# Shaping a minibinder against an ester cyclase

Our target is an ester cyclase from Actinomycetes.

Target sequence: MSGPAEAVSTRNAEVVRRYLRVFETRNVAELVAEDVLVHGATSHVRGRHHPEQAVLTPGLSNCRVQVDDFFAAADRVSVACTLTYTHDRSGKDLTMSGLKSYRLHDGRVVEFWGETDLYGMLRQAGLLPEQIPSF

Starting binder: MTEEELKDVLREFRKGVSSGLKKVVEKYGDKPEVYKFAAKLFLKSFFGIEVEEISEKDAREIANRVSATFF

Backbone model:
């Protein structure tokens, strides 16, 4: 039988696995602390309303997450993932890889870090010039 | 936009991209010129890309996607 630390990390892993489905379930408030601290690609913000807004994904549909790698230990969970969704304006499927790290307390996410390929997303959506102008 | 308004907008974006866009839109209005400025600023600041012309539709999408916080 696993010890208490492994039981905690198993519960934390389950919370994050549920969080990876919030595009579908929209249950952010169940899984994330009200005062969560978010270190996103372009913004560092505090407050659960930020991830609650982020999962609405206006203009994107059929959002799904593929877990490429997953590690949980103690109060941390790390995920390498690939998000795929349909870009409604263009009809194209977009893919965006991400590296996410979560810190949990009492079964809720209290802090997370995310790095995502925003440049790649905008290029796939056709929102960028055909060439990078200069270096 | 006036020079003073532009400085105020840049100040808000320095505090945070997601919250800054929201505050700028609340203060200066949900207008094409606001989103076009934001989109050009974000493309230059994050990706080193300068664009001369950008449609309102593209500007709104770029600004909103770059300012969004993904998990």
């Amino acid at each position: 039988m696993s010890g208490p630390a492994e039981a905690v990390s198993t519960r934390n892993a389950e919370v994050v696995r549920r969080y990876l489905r919030v595009f579908e379930t929209r249950n952010v408030a169940e899984l994330v602390a009200e005062d969560v601290l978010v270190h996103g690609a372009t913004s560092h913000v505090r407050g659960r309303h930020h991830p609650e807004q982020a999962v609405l994904t206006p203009g994107l549909s059929n959002c799904r997450v593929q877990v490429d790698d997953f590690f949980a230990a103690a109060d941390r969970v790390s995920v390498a993932c690939t998000l795929t969704y349909t870009h409604d304006r263009s009809g194209k499927d977009l893919t965006m890889s991400g590296l996410k790290s979560y810190r949990l307390h009492d079964g809720r996410v209290v802090e997370f870090w995310g790095e995502t390929d925003l440049y790649g997303m905008l290029r796939q959506a056709g929102l960028l010039p055909e060439q990078i102008p200069s270096f | 936009m006036t020079e003073e308004e532009l400085k105020d907008v840049l100040r808000e974006f320095r505090k945070g991209v997601s919250s800054g866009l929201k505050k700028v839109v609340e203060k200066y209005g949900d207008k094409p010129e606001v989103y076009k400025f934001a989109a050009k600023l974000f493309l230059k600041s994050f990706f080193g890309i300068e664009v001369e012309e950008i449609s309102e539709k593209d500007a709104r999408e770029i600004a909103n996607r770059v300012s969004a916080t993904f998990f």

Every complex here is a computer model, and every binding outcome is a prediction drawn from those models, with nothing measured.

## Trial 1

So here's the deal with Ser18→Asn/Lys22→Gln/Leu43→Ser/Val66→Thr: it is predicted to bind far worse than the starting design. The binder's Ser18 and Lys22, in helix 2, and Leu43, in helix 3, only graze the target, while Val66 in helix 4 has a backbone hydrogen bond to target Thr42. The variant cannot be placed reliably. Trading two greasy side chains for polar ones may weaken the binder's own packing, but we can't single out a cause.

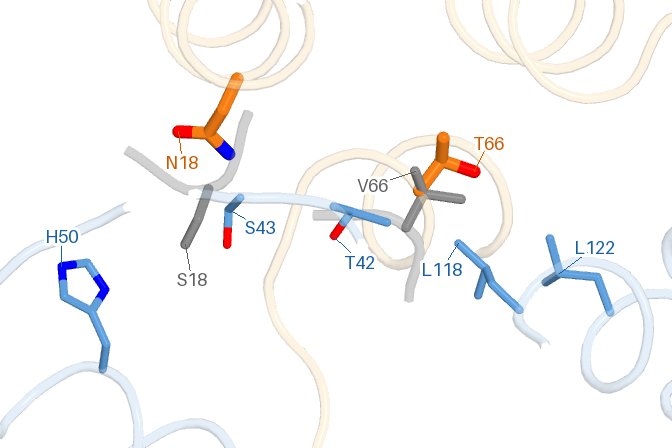
Val66→Thr and Ser18→Asn near target Thr42, Ser43 and His50, with old side chains gray, new ones orange and target residues blue. Only one of the repeated predictions is pictured each time, with dashes for its possible hydrogen bonds; the text goes by what most predictions agree on, which may be fewer bonds.

## Trial 2

The binder with Tyr35→Ile/Asp58→Glu/Glu61→Lys/Phe71→Ile is a far weaker predicted hit than the running best. No dependable complex emerges. The binder's Tyr35 has no lasting target contact, but Asp58 and Glu61 in helix 4 both form salt bridges with target Arg89, which a lysine could repel. And the binder's last residue, Phe71, gives up a ring that nestles among target Tyr19, Leu20, Val22, Phe23 and Phe112. Either change could hurt.

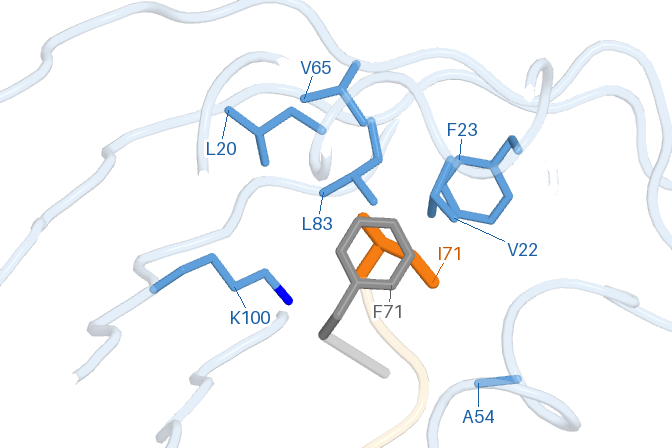
Phe71→Ile among target Leu20, Val22, Phe23 and Leu83.

## Trial 3

Next to the running best, the Phe46→Met variant is predicted to bind worse. The binder's Phe46, in helix 3, rests against target Thr42. Methionine is still hydrophobic, though more flexible, yet its placement is uncertain. The contacts don't explain this one.

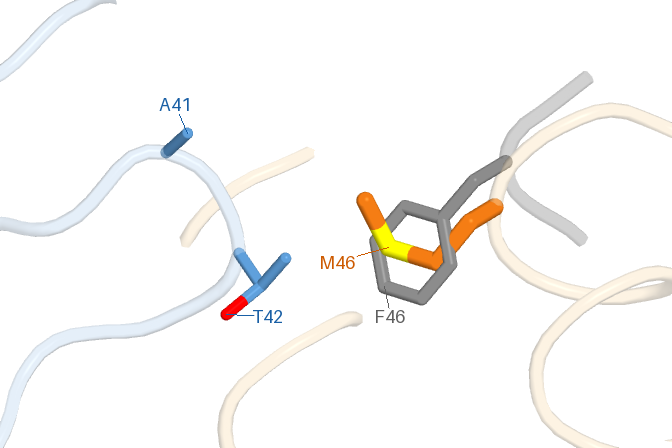
Phe46→Met beside target Ala41 and Thr42.

## Trial 4

Assuming the binder acquires Ile49→Trp/Glu61→Tyr/Ser67→Lys/Phe71→His, we expect a far less stable complex. There is no trustworthy pose to inspect. The binder's Ser67 has no steady partner, but the loop residue Ile49 fits against target Tyr119, Leu128 and Pro129, where tryptophan may be too bulky. We also remove an acid facing target Arg89 and offer Phe71's greasy pocket a more polar ring.

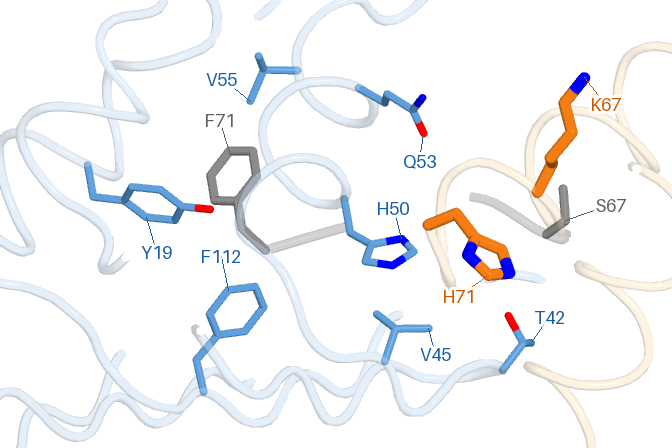
Phe71→His and Ser67→Lys, with the variant laid onto the earlier design's pose, near target Tyr19, Gln53 and Phe112.

## Trial 5

Here's the deal with Arg65→Met: it is predicted to bind better. In helix 4, the binder's Arg65 hydrogen-bonds to the backbone of target Pro58 and lies against Leu60 and Met121. Methionine drops that bond and settles among target Met121, Leu122, Ala125 and Leu127. Those neighbors are all nonpolar, so a flexible, uncharged chain plausibly suits them better.

The pose shifts too, bringing binder Phe42 against target Thr42, Glu61 against target Arg89, and Asn64 against target Pro58. We carry Met65 forward in the running best.

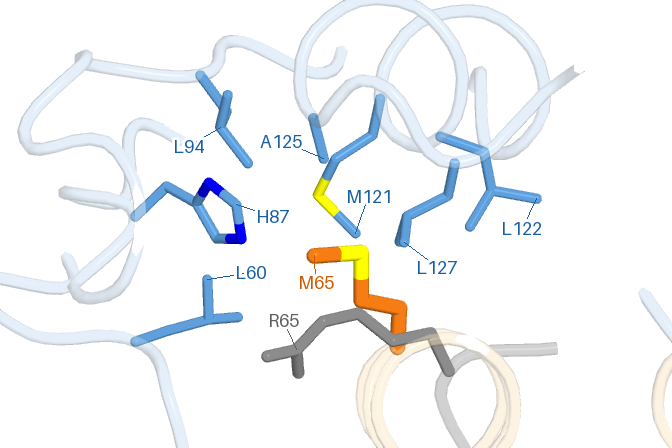
Arg65→Met among target Leu60, Met121, Leu122, Ala125 and Leu127.

## Trial 6

The binder with Leu43→Met/Glu61→Leu/Phe70→Gly/Phe71→Leu models as a far weaker hit than the running best. Its position on the target is unresolved. Binder Leu43 is marginal to the interface, but leucine at 61 cannot keep the hydrogen bond to target His87 or the salt bridge to Arg89. Glycine removes the Phe70 ring that covers target Val38, Gly40, Ser43, Val45 and His50, and the binder's terminal side chain shrinks as well. The losses may add up.

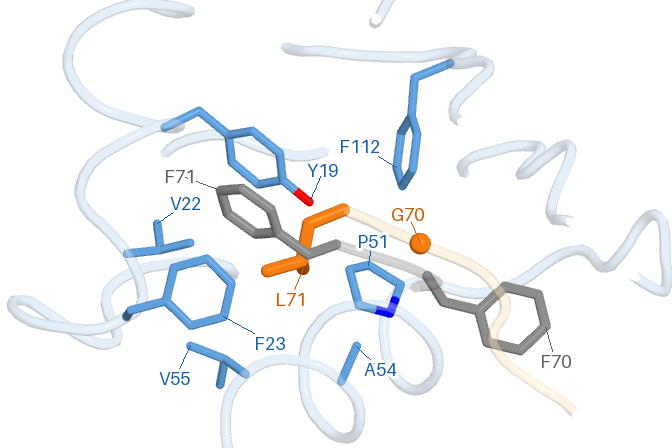
Phe71→Leu and Phe70→Gly near target Tyr19, Val22, Phe23 and Pro51.

## Trial 7

Next to the running best, Phe46→Gln is predicted to bind about equally well. Glutamine leans on target Thr42 just as the ring does, suggesting this spot needn't be aromatic. Elsewhere, binder Thr69 reaches target Met96, while Val66 leaves target Thr42 and Phe70 leaves target His50. We keep Phe46.

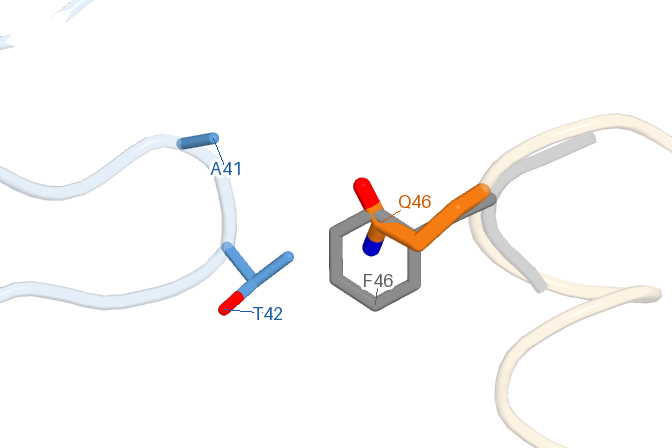
Phe46→Gln beside target Ala41 and Thr42.

## Trial 8

Assuming the binder acquires Ala68→Ile, the modeled complex is less stable. Ala68, in the binder's helix 4, just brushes target Ala54 and Tyr85. Isoleucine makes fuller contact with target Thr57 and Tyr85, but binder Phe71 loses target Val55. Perhaps the extra bulk disturbs the seating of the binder's end, so a new contact isn't automatically a gain.

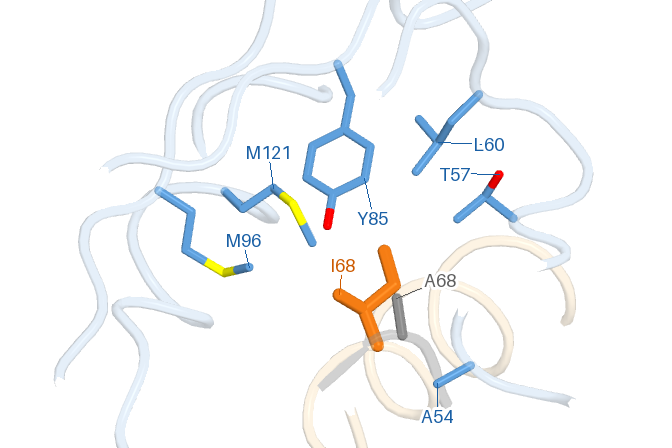
Ala68→Ile near target Ala54, Thr57 and Tyr85.

## Trial 9

So here's the deal with Met65→Tyr: predicted binding is far worse. Tyrosine keeps target Met121, Leu122 and Leu127, loses Ala125, reaches Leu60 and even hydrogen-bonds to His87. That sounds attractive, doesn't it? But a rigid ring with a polar tip may fit this nonpolar hollow less comfortably than pliable methionine. As with arginine here, a hydrogen bond doesn't seem to compensate.

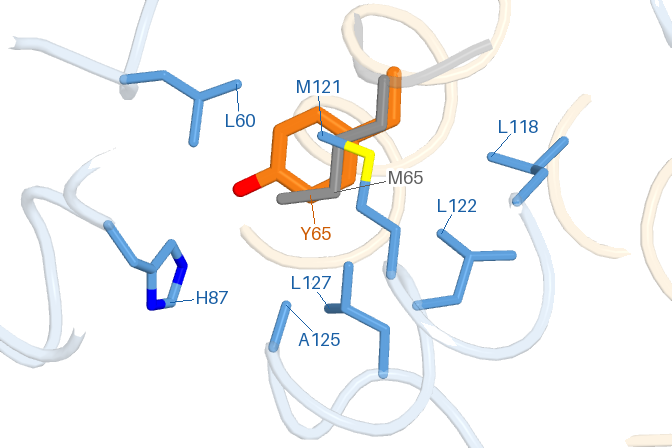
Met65→Tyr among target His87, Met121, Leu122 and Leu127.

## Trial 10

The binder with Ser67→Tyr is, by prediction, a comparable hit to the running best. This helix 4 serine skims target Gln53 and Ala54, and tyrosine lies more fully against Gln53. A ring against a polar side chain probably buries little of value. Ser67 stays.

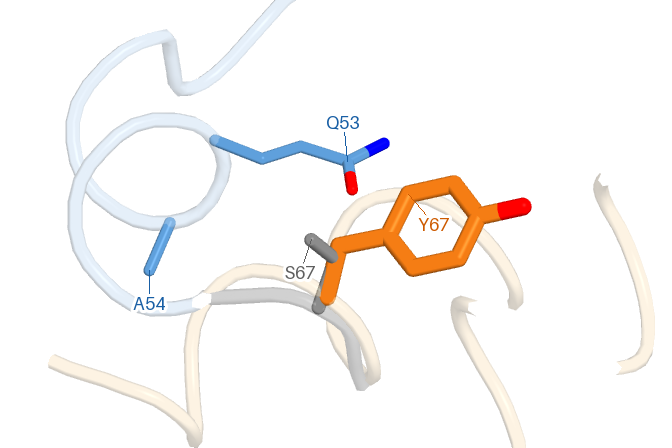
Ser67→Tyr beside target Gln53 and Ala54.

## Trial 11

Next to the running best, Glu50→Asp/Glu61→Asp/Phe70→Tyr/Phe71→Leu is expected to bind about as well. The binder's loop position 50 stays clear of the target, Asp61 preserves the bonds to target His87 and Arg89, and Tyr70 covers much the same strand surface as phenylalanine.

Binder Leu71 reaches less of its pocket, touching target Tyr19, Phe23 and Ala54, but retains the backbone hydrogen bond to Lys100. New contacts, including a hydrogen bond from binder Asn64 to the backbone of target Pro58, may offset that. Leucine is tolerated in this company, though we adopt none of these substitutions.

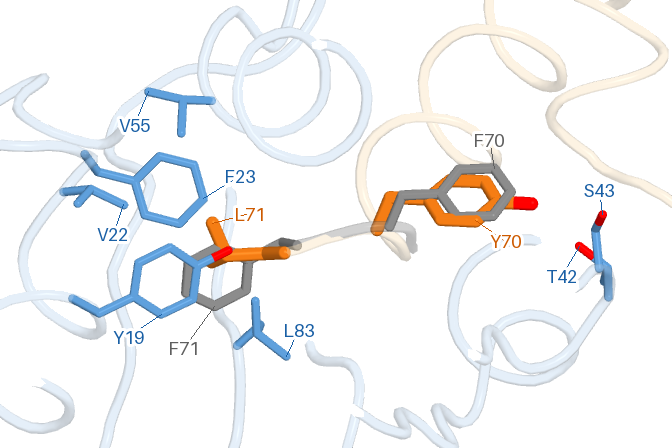
Phe71→Leu and Phe70→Tyr near target Tyr19, Phe23 and Ser43.

## Trial 12

Assuming the binder acquires Ile49→Asn/Ile62→Thr/Val66→Pro/Ala68→Ile, the complex is predicted to be far less stable. Binder Asn49 keeps target Pro129 but loses Leu128, and Thr62 hardly reaches target Leu127, so hydrophobic cover thins. Pro66 still meets target Thr42, but proline can distort a helix. Ile68, already unfavorable alone, now presses on target Leu118 and Met121, while binder Met65 loses target Ala125. We can't divide the blame.

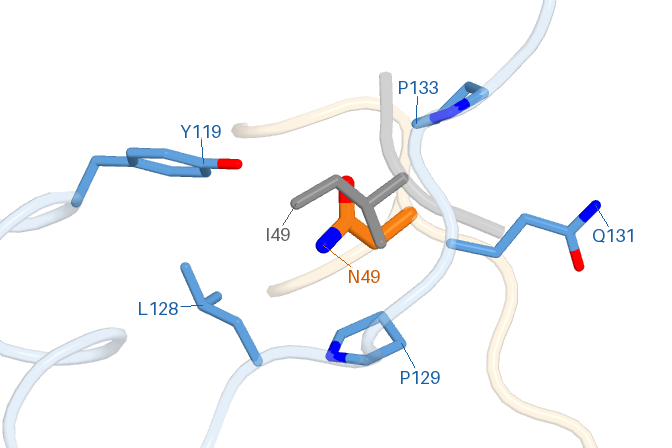
Ile49→Asn near target Tyr119, Leu128 and Pro129.

## Trial 13

Here's the deal with Lys57→Glu/Ile62→Arg/Asn64→Gln/Val66→Leu: it is predicted to bind far worse. All are in the binder's helix 4, and the model finds no convincing placement. Glutamate at 57 could relieve a like-charge encounter with target Arg89, but arginine at 62 puts a charge where isoleucine covers target Leu127. That is a likelier suspect than the milder swaps at 64 and 66, which face target Pro58 and Thr42.

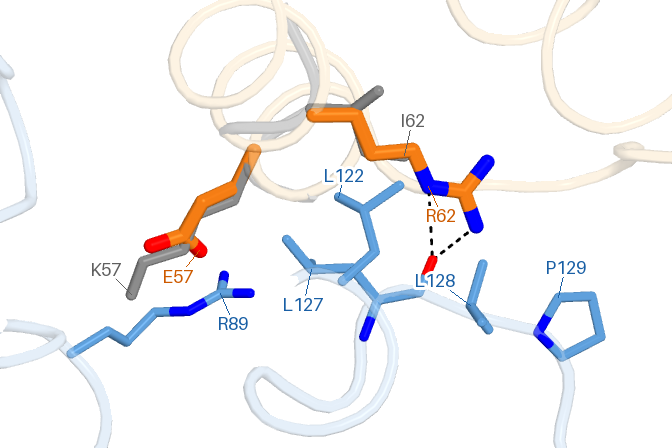
Ile62→Arg and Lys57→Glu near target Arg89, Leu122 and Leu127.

## Trial 14

The binder with Glu61→Lys/Met65→Ala/Phe70→Tyr/Phe71→Ile is a far weaker predicted hit than the running best. Again, the pose is uncertain. We've seen binder Tyr70 tolerated, so suspicion falls elsewhere: a reversed charge facing target Arg89, an alanine too short for the hollow around target Met121, and a branched side chain replacing the terminal ring.

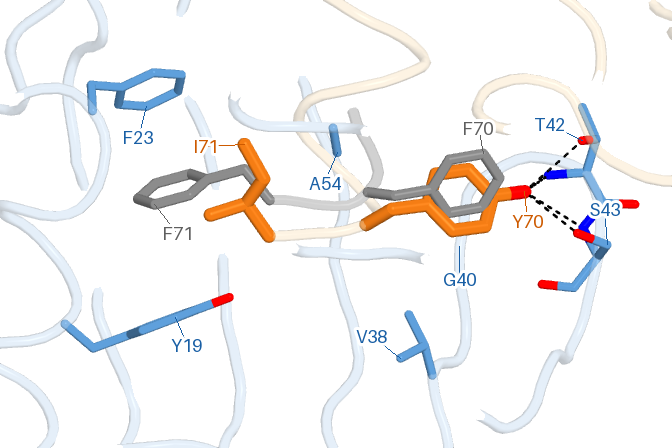
Phe71→Ile and Phe70→Tyr near target Tyr19, Phe23, Val38 and Ser43.

## Trial 15

Next to the running best, Glu61→Asp should bind about equally well, according to the model. The shorter acid keeps the hydrogen bond to target His87, the salt bridge to Arg89 and the contact with Leu127. Smaller contacts rearrange, with binder Thr69 gaining target Met96 and Phe70 losing target Val38. Apparently either acid can do this job, and we keep Glu61.

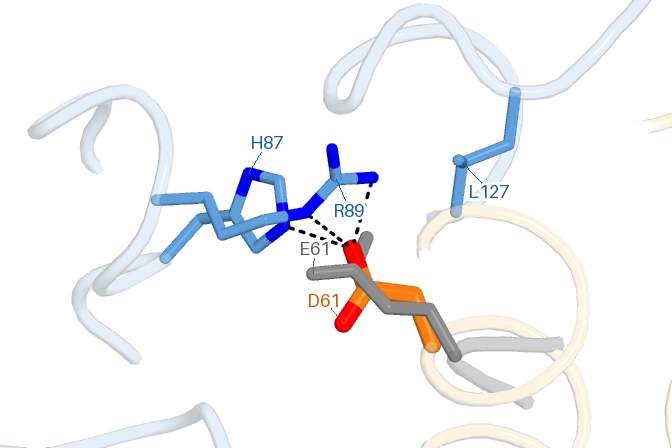
Glu61→Asp beside target His87, Arg89 and Leu127.

## Trial 16

Assuming the binder acquires Phe46→Leu, the predicted complex is about as stable as before. Leucine holds target Thr42 and adds Ala41, while binder Phe70 slips off target His50 and Phe71 off target Leu20. Together with glutamine, this suggests a fairly permissive position. The running best is unchanged.

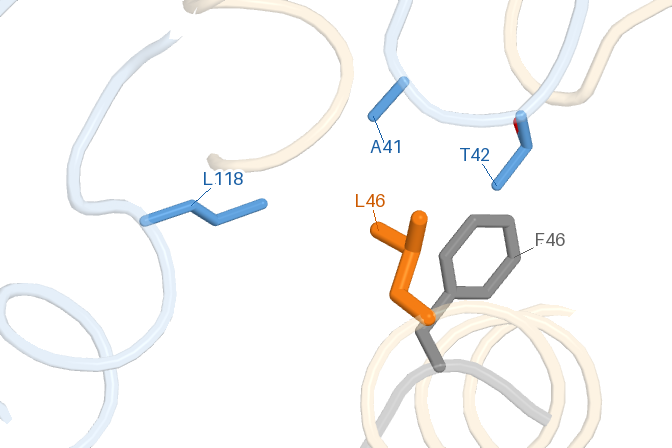
Phe46→Leu near target Ala41, Thr42 and Leu118.

## Trial 17

So here's the deal with Lys22→Ile/Lys44→Leu/Phe46→Met/Ile62→Val: it is predicted to bind far better. Binder Ile22 gives up the lysine's hydrogen bond to target His49 and only grazes Gln53. Position 44, in helix 3, has no steady target contact before or after. Met46 lies against target Ala41 and Thr42, and Val62 maintains contact with target Leu127.

Now look at the binder's helix 2. Ser18 and Ser19 gain hydrogen bonds to target Ser43, while Phe42 and Val66 release target Thr42 and Phe70 leaves target Gly40. Perhaps repacking lets that helix sit more favorably. No single substitution earns the credit, especially as Met46 alone fares worse in the starting design. All four carry forward into the running best.

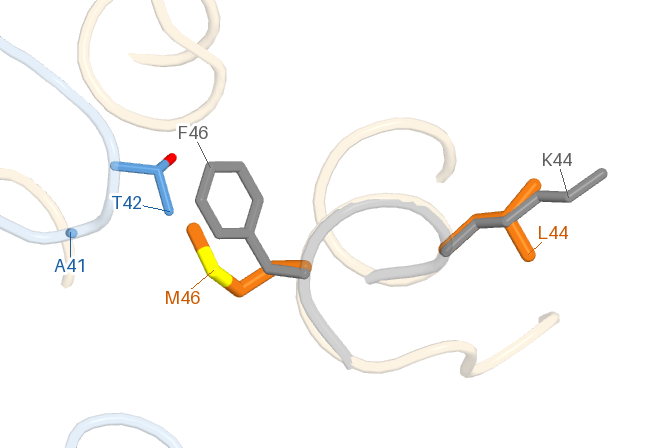
Phe46→Met and Lys44→Leu, shown with target Ala41 and Thr42.

## Trial 18

The binder with Phe47→Val/Lys57→Asp/Ala68→Trp/Phe70→Tyr models as a far weaker hit than the running best. In the binder's helix 3, Val47 keeps target Tyr119 and finds Leu128, but loses Leu118 and Leu122. Asp57 scarcely reaches target Arg89. Trp68 spreads across target Phe23, Thr57, Leu60, Leu83, Tyr85 and Met121, and Tyr70 hydrogen-bonds to target Ser43.

Meanwhile, binder Ser18 and Ser19 lose their bonds to that same serine, although Ser18 finds target Thr42. The added bulk may displace a better arrangement, though no variant isolates that effect.

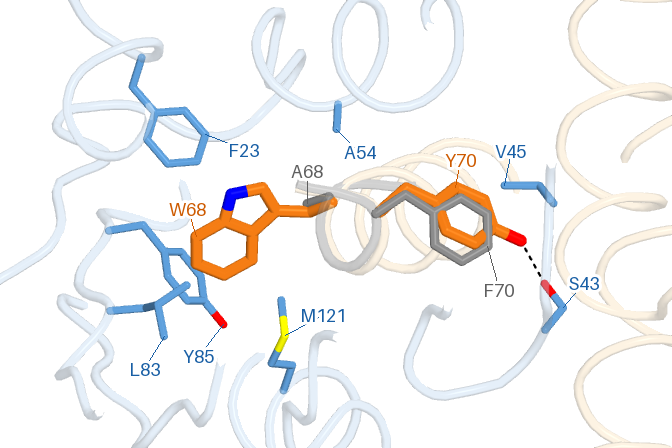
Phe70→Tyr and Ala68→Trp near target Phe23, Ser43, Tyr85 and Met121.

## Trial 19

Next to the running best, Asp58→His is predicted to bind far worse. Histidine still touches target Leu127 and lies against Arg89, but the salt bridge is gone. Farther away, binder Ser18 and Ser19 lose their hydrogen bonds to target Ser43, despite new contacts from binder Lys15 and Phe70. This lone substitution suggests that the charge pair helps position the whole binder. We keep Asp58.

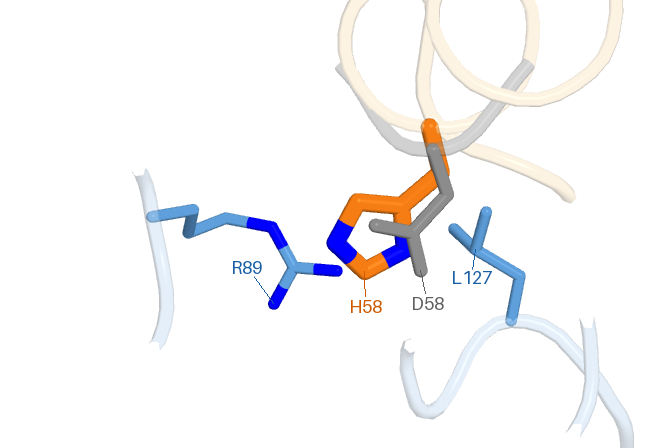
Asp58→His beside target Arg89 and Leu127.

## What this target wants

The overall best comes from trial 17 and carries Lys22→Ile/Lys44→Leu/Phe46→Met/Ile62→Val/Arg65→Met. It is predicted to bind far better than the start, with a confidently modeled interface.

Final binder: MTEEELKDVLREFRKGVSSGLIKVVEKYGDKPEVYKFAAKLFLLSMFGIEVEEISEKDAREVANMVSATFF

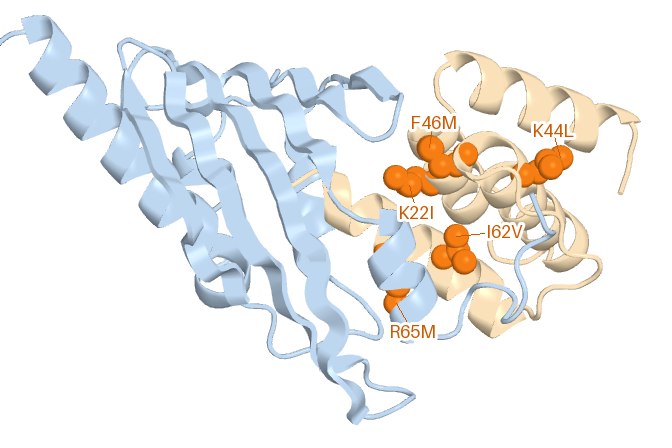
The whole final complex, with the target pale blue, the binder pale orange and side chains that differ from the start as orange spheres.

The predictions favor hydrophobic cover for the target's stretch from Leu118 to Pro129, supplied by binder Phe47, Ile49, Val62 and Met65. At 65, flexible methionine beats both arginine and tyrosine. Binder Phe71 fills the pocket around target Tyr19 and Phe23, with its backbone bonded to Lys100, and an aromatic ring at 70 covers the strand around target Val38. Leucine at 71 passes in only one combination.

On the polar side, the models favor acids facing target Arg89: aspartate at binder position 58, and either acid at 61, which also engages target His87. They also favor an arrangement that lets binder Ser18 and Ser19 hydrogen-bond to target Ser43. Position 67 accepts a larger side chain, and the response at 46 seems to depend on the rest of the binder.

Finally, the predictions argue against removing those acids or enlarging binder Ala68. With less certainty, since these changes come in groups, they also discourage polar residues at 49 and 62, proline in helix 4 and stripping away the ring at 70.